Researcher: A phenylalanine is the lone aromatic residue at this site on PH0763, a putative transcriptional regulatory protein from Thermococci.

The target is: MKTFLTEQQIKVLVLRAKGLKQSEIAKILKTTRANVSILEKRALEKIEKAKNTLLLWEQINSKVNVNVKAGEDIFSVPEKLFKKADEAGVKVPYSTAEIIAFLVEHAPIENRLAKRDFVIFLDSKNRLRISDCLINLDEIEKK

The starting nanobody, numbered sequentially, is: DVQLQASGGGSVQAGGSLRLSCVASQNITDDDLFGWYRQVPGSQRERVALIYQDHTLYAGSVEGRFTISRDNAKNSIYLQMNNLKPEDSAVYYCRAVANGSYWGQGTQVTVSS

Predicted starting complex, target first:
Amino acid sequence: MKTFLTEQQIKVLVLRAKGLKQSEIAKILKTTRANVSILEKRALEKIEKAKNTLLLWEQINSKVNVNVKAGEDIFSVPEKLFKKADEAGVKVPYSTAEIIAFLVEHAPIENRLAKRDFVIFLDSKNRLRISDCLINLDEIEKK
Amino acid sequence: DVQLQASGGGSVQAGGSLRLSCVASQNITDDDLFGWYRQVPGSQRERVALIYQDHTLYAGSVEGRFTISRDNAKNSIYLQMNNLKPEDSAVYYCRAVANGSYWGQGTQVTVSS
Repeated sequence: MKTFLTEQQIKVLVLRAKGLKQSEIAKILKTTRANVSILEKRALEKIEKAKNTLLLWEQINSKVNVNVKAGEDIFSVPEKLFKKADEAGVKVPYSTAEIIAFLVEHAPIENRLAKRDFVIFLDSKNRLRISDCLINLDEIEKK
Repeated sequence: DVQLQASGGGSVQAGGSLRLSCVASQNITDDDLFGWYRQVPGSQRERVALIYQDHTLYAGSVEGRFTISRDNAKNSIYLQMNNLKPEDSAVYYCRAVANGSYWGQGTQVTVSS
């Protein structure tokens, strides 16, 4: 199975998951603790990028997504989400209260307003997700 | 600014009941979101219950045992906690999301077995 992780990165992650300290891993791999630290950091960065890639893929394939602009009142978002779902023929499995709860707990907000631009969408398992990547179909198609 | 004053915590044996109260310093309306959160030391605050207009939402671990309610005339939000379990022991915070996001200071609930 191919991944973005190198063999050495996998070994470091496996040993960390077993509870070994970086110094102990360095002894096993016949290297320095500093090199183990670099390997671990780069491995975790690759994992984070992979998670972001999968999130973006879910967002691209989502039938129900809403762009929320900085300064927008997040309490207006559930109505927009329901409207998008109606247009797509998709049933939203959440109440207004559940969507607001998700936004106040996970979205980049200050007070009741969006702190910066973000997207809220339903993924392939009908779970609410938030992404920083704004997809503008009008911009892509307009040429 | 809205200030929130939570009260009603205390010690109770498992199976007992407590009622938490949260009084807002300003008028509250149905367009405001209110909730109760709880925190055990070393953990993040977790949502217990929310109320917005006619909608309520409960954490799965408390559903059927806890009831959130609101009395706009008294500027108060309540959490009725029945059939308490040791796992419910935490500091409970009320929250309001209106023109801003506000938190009460918290009230300790301790449930002994």

Modeller: All structures and outcomes here are computed, not measured.

Researcher: The start has no reliable pose to read contacts from. How does binding shift with glutamate in place of His55 in CDR2 and glycine in place of Ala98 in CDR3?

Modeller: Predicted binding shifts sharply upward, making this mutant the running best. Glu55 hydrogen-bonds to target Ser95 and rests against Ala97, while Gly98 grazes target Asn111 and Arg112. A carboxylate suits a serine hydroxyl, and glycine may let the loop settle, but neither edit is isolated.

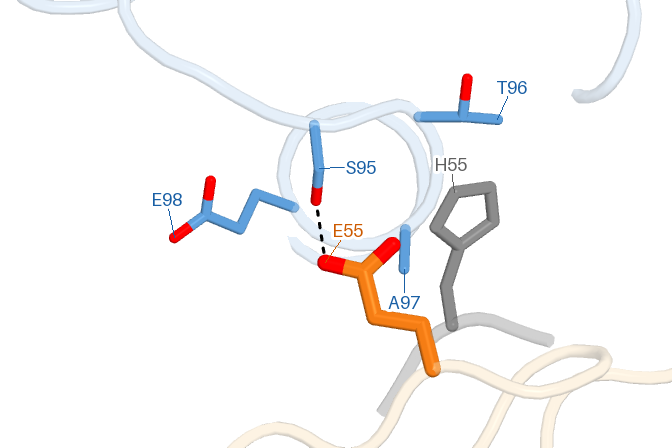
Glutamate in place of His55 near target Ser95, Thr96, Ala97 and Glu98, with the old side chain gray, the new orange and the target blue. Here and below, any dashes link polar atoms that lie close in one sampled model; a bond that most other predictions lack is treated as absent in the text.

Researcher: Val97 sits against target Phe75, and Gly100 grazes target Asn111. Do leucine in place of Val97 and tyrosine in place of Gly100 reduce the hold?

Modeller: No, the modelled hold is about the same, so neither is kept. Leu97 reaches target Phe75, Asn111 and Arg112, and Tyr100 meets Asn111. Binder Tyr37 loses its hydrogen bond to target Glu105, perhaps offsetting the added packing.

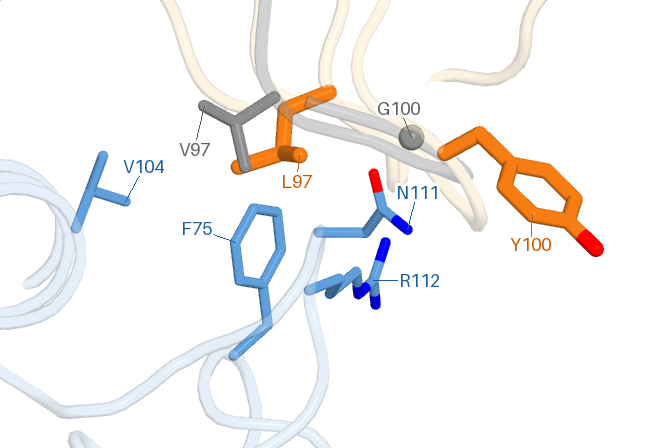
Leucine in place of Val97 and tyrosine in place of Gly100, near target Phe75, Asn111 and Arg112.

Researcher: Gly98 lightly touches target Asn111 and Arg112. Does the mutant with arginine in its place bind more tightly than the running best?

Modeller: No, predicted binding is weaker. Arg98 only brushes target Arg112, although binder Asp31 gains a salt bridge there. The loop may need glycine's small size or flexibility.

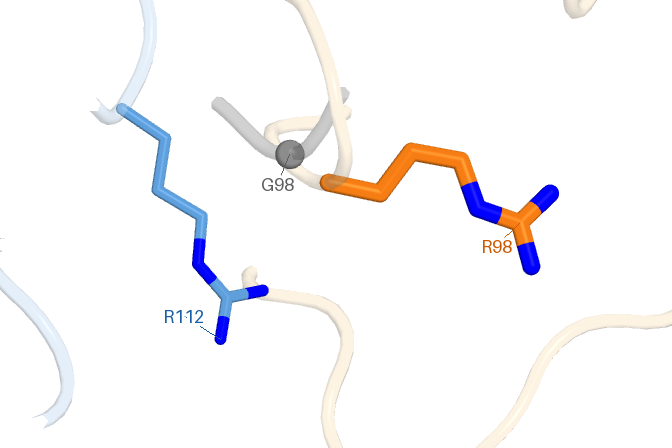
Arginine in place of Gly98, near target Arg112.

Researcher: Tell me whether aspartate in place of that same Gly98 raises, lowers or preserves binding.

Modeller: It lowers predicted binding, despite a backbone hydrogen bond from Asp98 to target Arg112. With both charges faring worse, losing glycine looks like the cost.

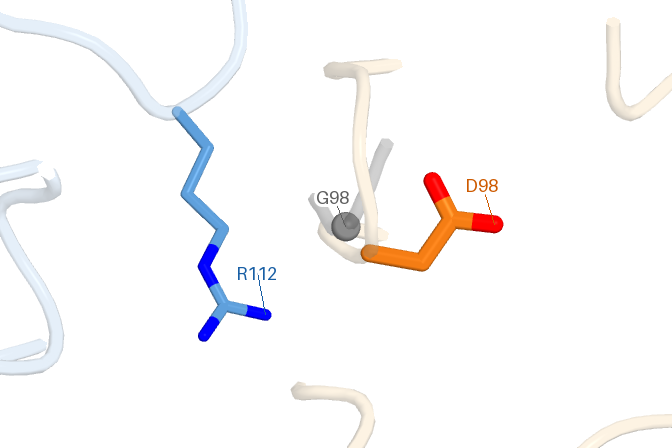
Aspartate in place of Gly98, near target Arg112.

Researcher: Ser101's backbone hydrogen-bonds to target Asn111. How do arginine in place of Ser101 and leucine in place of Gly98 change affinity?

Modeller: They lower the expected affinity. Arg101 hydrogen-bonds to the target's Val104 backbone and lies against its Ile109 and Asn111, while Leu98 hardly reaches target Arg112. Losing glycine may again be responsible, though arginine could contribute.

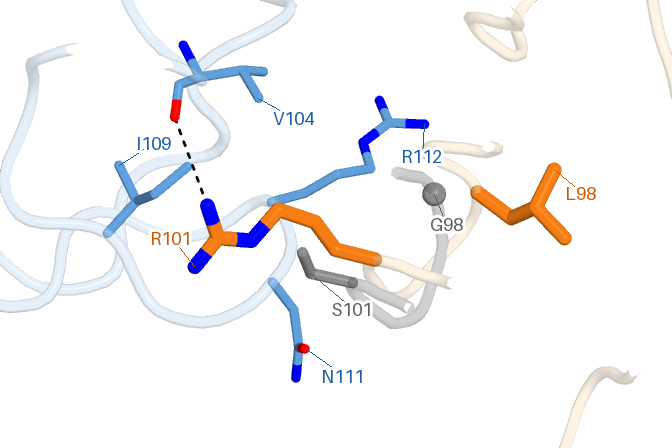
Arginine in place of Ser101 and leucine in place of Gly98, near target Val104, Ile109, Asn111 and Arg112.

Researcher: The running best still has Val97 on target Phe75 and Ser101 bonded to target Asn111. How does binding shift with leucine in place of Val97 and aspartate in place of Ser101?

Modeller: It shifts upward in the prediction, and both edits carry forward. Leu97 spans target Phe75, Asn111 and Arg112, while Asp101 keeps the backbone bond and adds packing against Asn111. Leucine brought no gain alongside Tyr100, so aspartate or the pairing may matter.

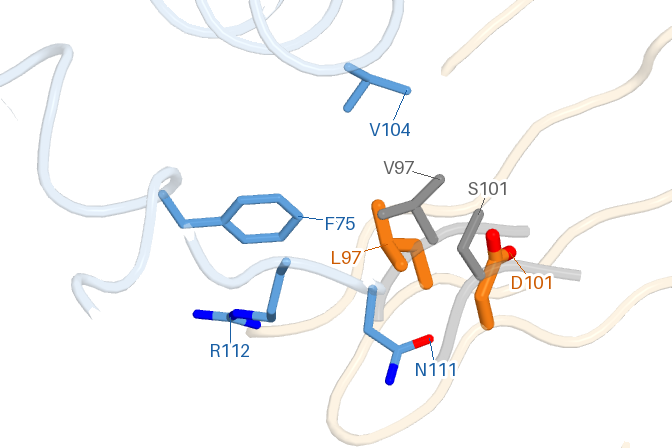
Leucine in place of Val97 and aspartate in place of Ser101, near target Phe75, Asn111 and Arg112.

Researcher: Asp31 in CDR1 makes a backbone hydrogen bond to target Arg112, which Gly98 skims. Do leucine in place of Asp31 and aspartate in place of Gly98 reduce the hold?

Modeller: No, the computed hold barely changes, and the running best stands. Leu31 has no stable contact, but Asp98 forms a salt bridge with target Arg112. That bridge, absent from the earlier Asp98 mutant, may compensate for losing glycine.

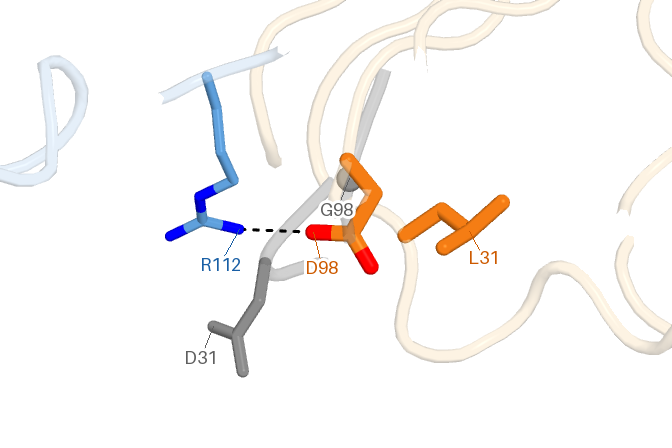
Leucine in place of Asp31 and aspartate in place of Gly98, near target Arg112.

Researcher: Leu97 contacts target Phe75, Asn111 and Arg112, and Gly100 brushes that asparagine. Is binding tighter with lysine in place of Leu97 and alanine in place of Gly100?

Modeller: No, predicted binding is far weaker, and no reliable pose remains. A positive charge between the target's Phe75 and Arg112 is plausibly unwelcome, though alanine may also strain the loop.

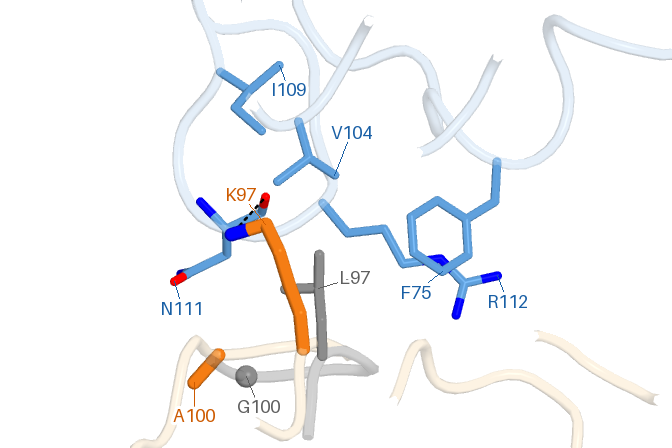
Lysine in place of Leu97 and alanine in place of Gly100, near target Phe75, Asn111 and Arg112.

Researcher: Asn99 just reaches target Asn111. Does valine in its place raise, lower or preserve binding?

Modeller: It preserves predicted binding and is not kept. Val99 only grazes target Asn111 and Arg112, suggesting this side chain matters little.

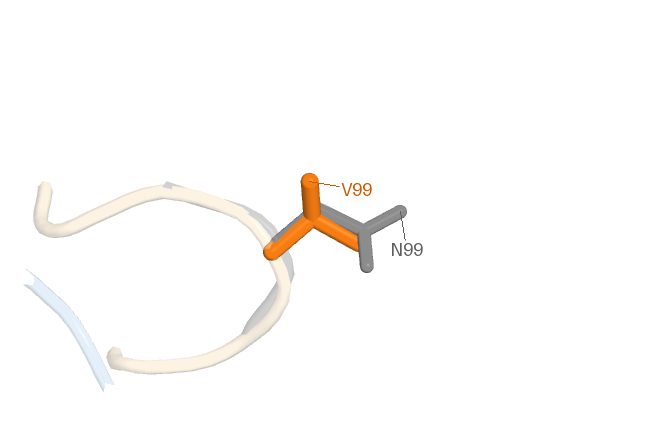
Valine in place of Asn99, with no target residue close enough to draw.

Researcher: Arg95 skims target Val104, and Asp101 bonds to and rests against target Asn111. How do isoleucine in place of Arg95 and glutamine in place of Asp101 change affinity?

Modeller: They greatly lower the expected affinity. Ile95 makes no lasting contact, and Gln101 keeps the packing but loses the backbone bond. Binder Asp31 loses its bond to target Arg112, and binder Glu55 sits near the like-charged target Glu98. Together the edits may unsettle the whole pose.

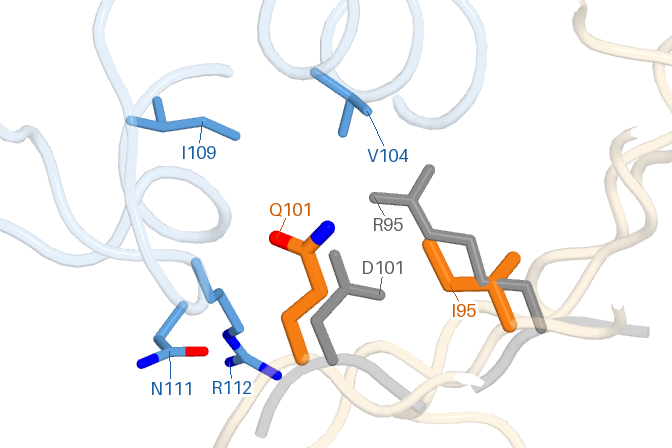
Isoleucine in place of Arg95 and glutamine in place of Asp101, near target Val104 and Asn111.

Researcher: Tyr52 in CDR2 lies against target Phe75, Thr96 and Ile100. How does binding shift, if at all, with arginine in its place?

Modeller: Predicted binding shifts upward, giving a new running best. Arg52 still contacts target Phe75 and Ile100, though near the like charge of Arg112. That target arginine gains a salt bridge with binder Asp31 and a backbone-to-backbone hydrogen bond with binder Gly98. These indirect gains may outweigh the repulsion.

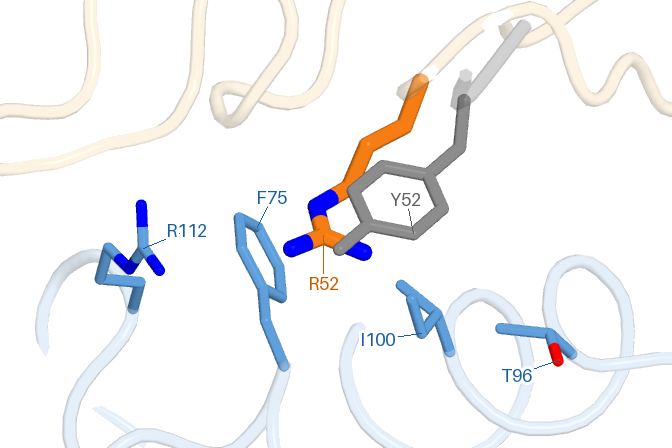
Arginine in place of Tyr52, near target Phe75, Thr96, Ile100 and Arg112.

Researcher: With Arg52 on target Phe75 and Ile100, and Gly100 grazing target Asn111, do phenylalanine in place of Arg52 and leucine in place of Gly100 reduce the hold?

Modeller: Yes, the modelled hold is reduced. Phe52 packs as tyrosine did, and Leu100 adds little contact. Target Arg112 loses its bridge to binder Asp31 and its bond to binder Gly98, which may explain the drop.

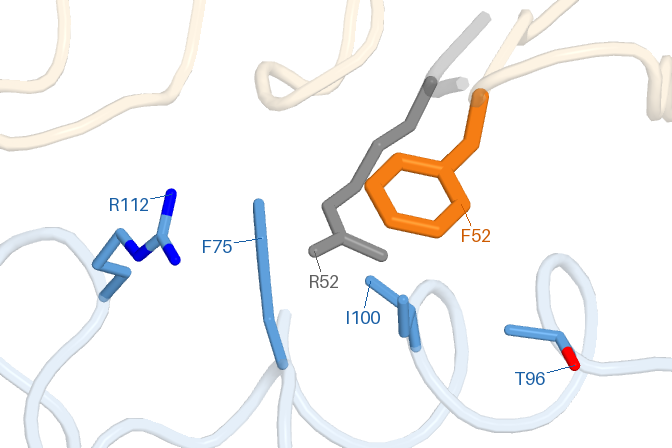
Phenylalanine in place of Arg52, near target Phe75, Thr96, Ile100 and Arg112.

Researcher: Gln53 in CDR2 has no stable target contact. Does arginine in its place tighten binding?

Modeller: No, predicted binding is essentially unchanged, so glutamine stays. Arg53 finds no partner either. Binder Glu55 loses its bond to target Ser95 and its packing against Ala97, at no evident cost.

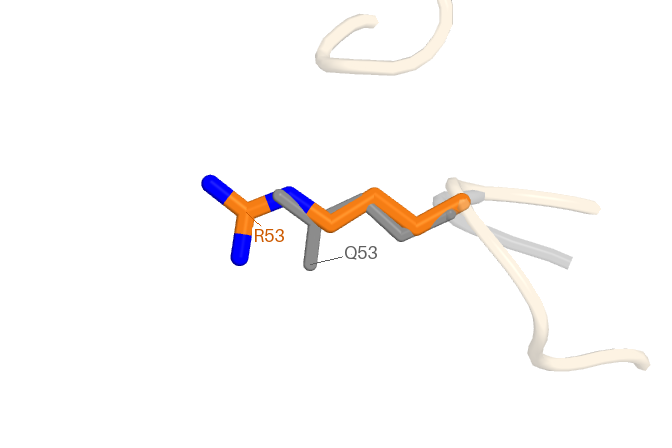
Arginine in place of Gln53, with no target residue close enough to draw.

Researcher: Leu33 in CDR1 rests on target Phe75 and Ile100. Glu55 hydrogen-bonds to target Ser95 and the backbone of Thr96 and Ala97. Do tyrosines in place of both Leu33 and Glu55 raise, lower or preserve binding?

Modeller: They lower predicted binding steeply, leaving no trustworthy pose. Tyrosine probably cannot reproduce the carboxylate's hydrogen bonds, and a ring at position 33 may crowd the hydrophobic patch. Either could be responsible.

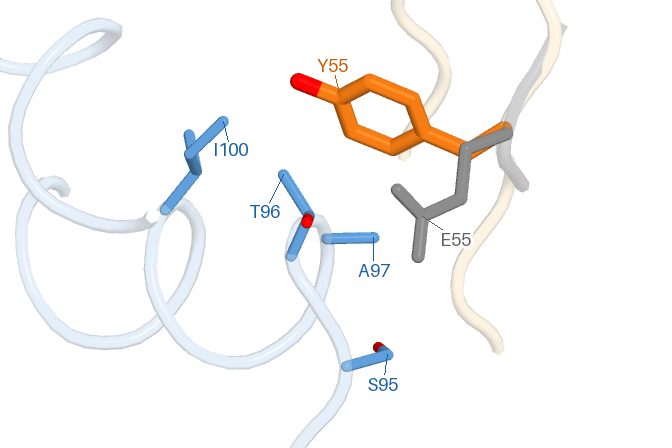
Tyrosine in place of Glu55, near target Ser95, Thr96, Ala97 and Ile100.

Researcher: Thr56 in CDR2 brushes target Ala97, while Arg52 remains on target Phe75 and Ile100. How do isoleucine in place of Thr56 and phenylalanine in place of Arg52 change affinity?

Modeller: They lower computed affinity. Ile56 has no steady partner, and although Phe52 adds contact with target Thr96, the same two links to target Arg112 disappear. That points toward the loss of Arg52.

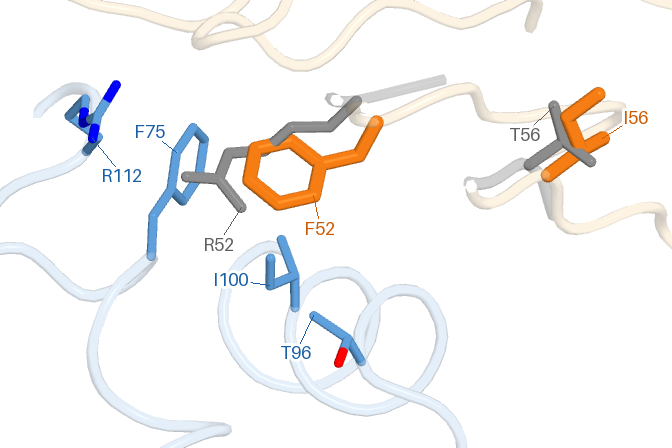
Phenylalanine in place of Arg52 and isoleucine in place of Thr56, with target Phe75, Thr96, Ile100 and Arg112.

Researcher: Phe34 in CDR1 makes no lasting target contact. How does binding shift with valine in its place and phenylalanine in place of that same Arg52?

Modeller: It shifts downward in the prediction. Val34 stays off the target and Phe52 packs as before, but binder Asp31 and Asp32 both lose salt bridges to target Arg112. Phenylalanine is the common suspect, though it never appears alone.

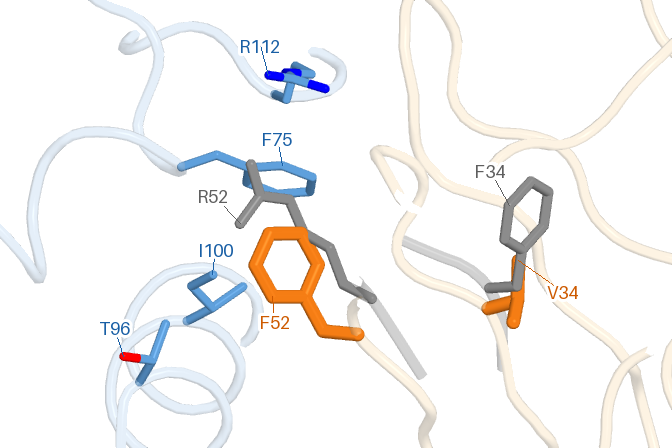
Phenylalanine in place of Arg52 and valine in place of Phe34, with target Phe75, Thr96, Ile100 and Arg112.

Researcher: Asp31 bridges to target Arg112, and Leu97 now contacts target Phe75, Val104 and Asn111. Do asparagine in place of Asp31 and valine in place of Leu97 reduce the hold?

Modeller: Yes, the predicted hold is greatly reduced. Asn31 merely skims target Phe75 and Arg112, Val97 rests only on that arginine, and binder Asp32 loses its bridge too. Lost charge and shorter hydrophobic reach may both contribute.

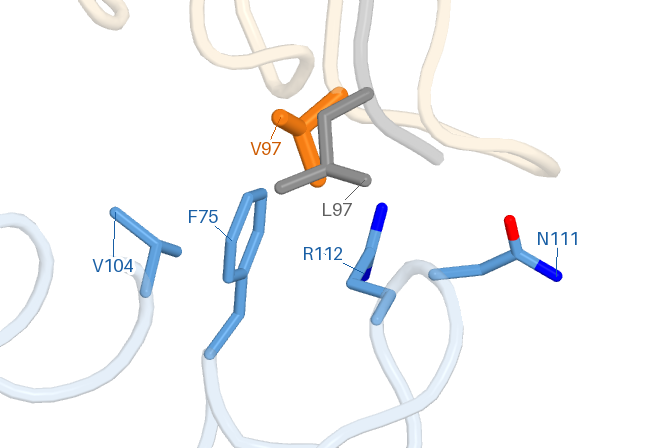
Valine in place of Leu97, near target Phe75, Val104, Asn111 and Arg112.

Researcher: Which design is best overall?

Modeller: The one carrying Arg52, Glu55, Leu97, Gly98 and Asp101. It is predicted to bind far better than the start, with moderate confidence in its interface.

Its sequence is: DVQLQASGGGSVQAGGSLRLSCVASQNITDDDLFGWYRQVPGSQRERVALIRQDETLYAGSVEGRFTISRDNAKNSIYLQMNNLKPEDSAVYYCRALGNGDYWGQGTQVTVSS

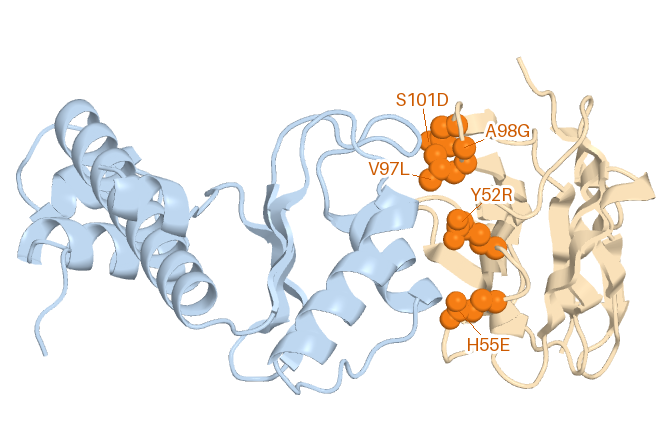
The final complex, with the target pale blue, the binder pale orange and side chains that differ from the start as orange spheres.

Researcher: What does this target want from a binder?

Modeller: The predictions favor leucines at binder positions 33 and 97 to cover the target's Phe75, Ile100 and Val104, with arginine rather than an aromatic ring at 52. Around that patch they favor acidic side chains: Asp31 and Asp32 for target Arg112, and Glu55 for target Ser95 through Ala97. Framework Arg47 adds a salt bridge to target Glu105. CDR3 grips the target's Asn111 and Arg112 largely through its backbone, doing best with Gly98 and Asp101.

The predictions argue against replacing Gly98 without compensation. Less certainly, because those edits come in pairs, they also disfavor lysine at 97, tyrosines at 33 and 55, replacing Arg95 and Asp101 together, and depriving target Arg112 of its acidic partners.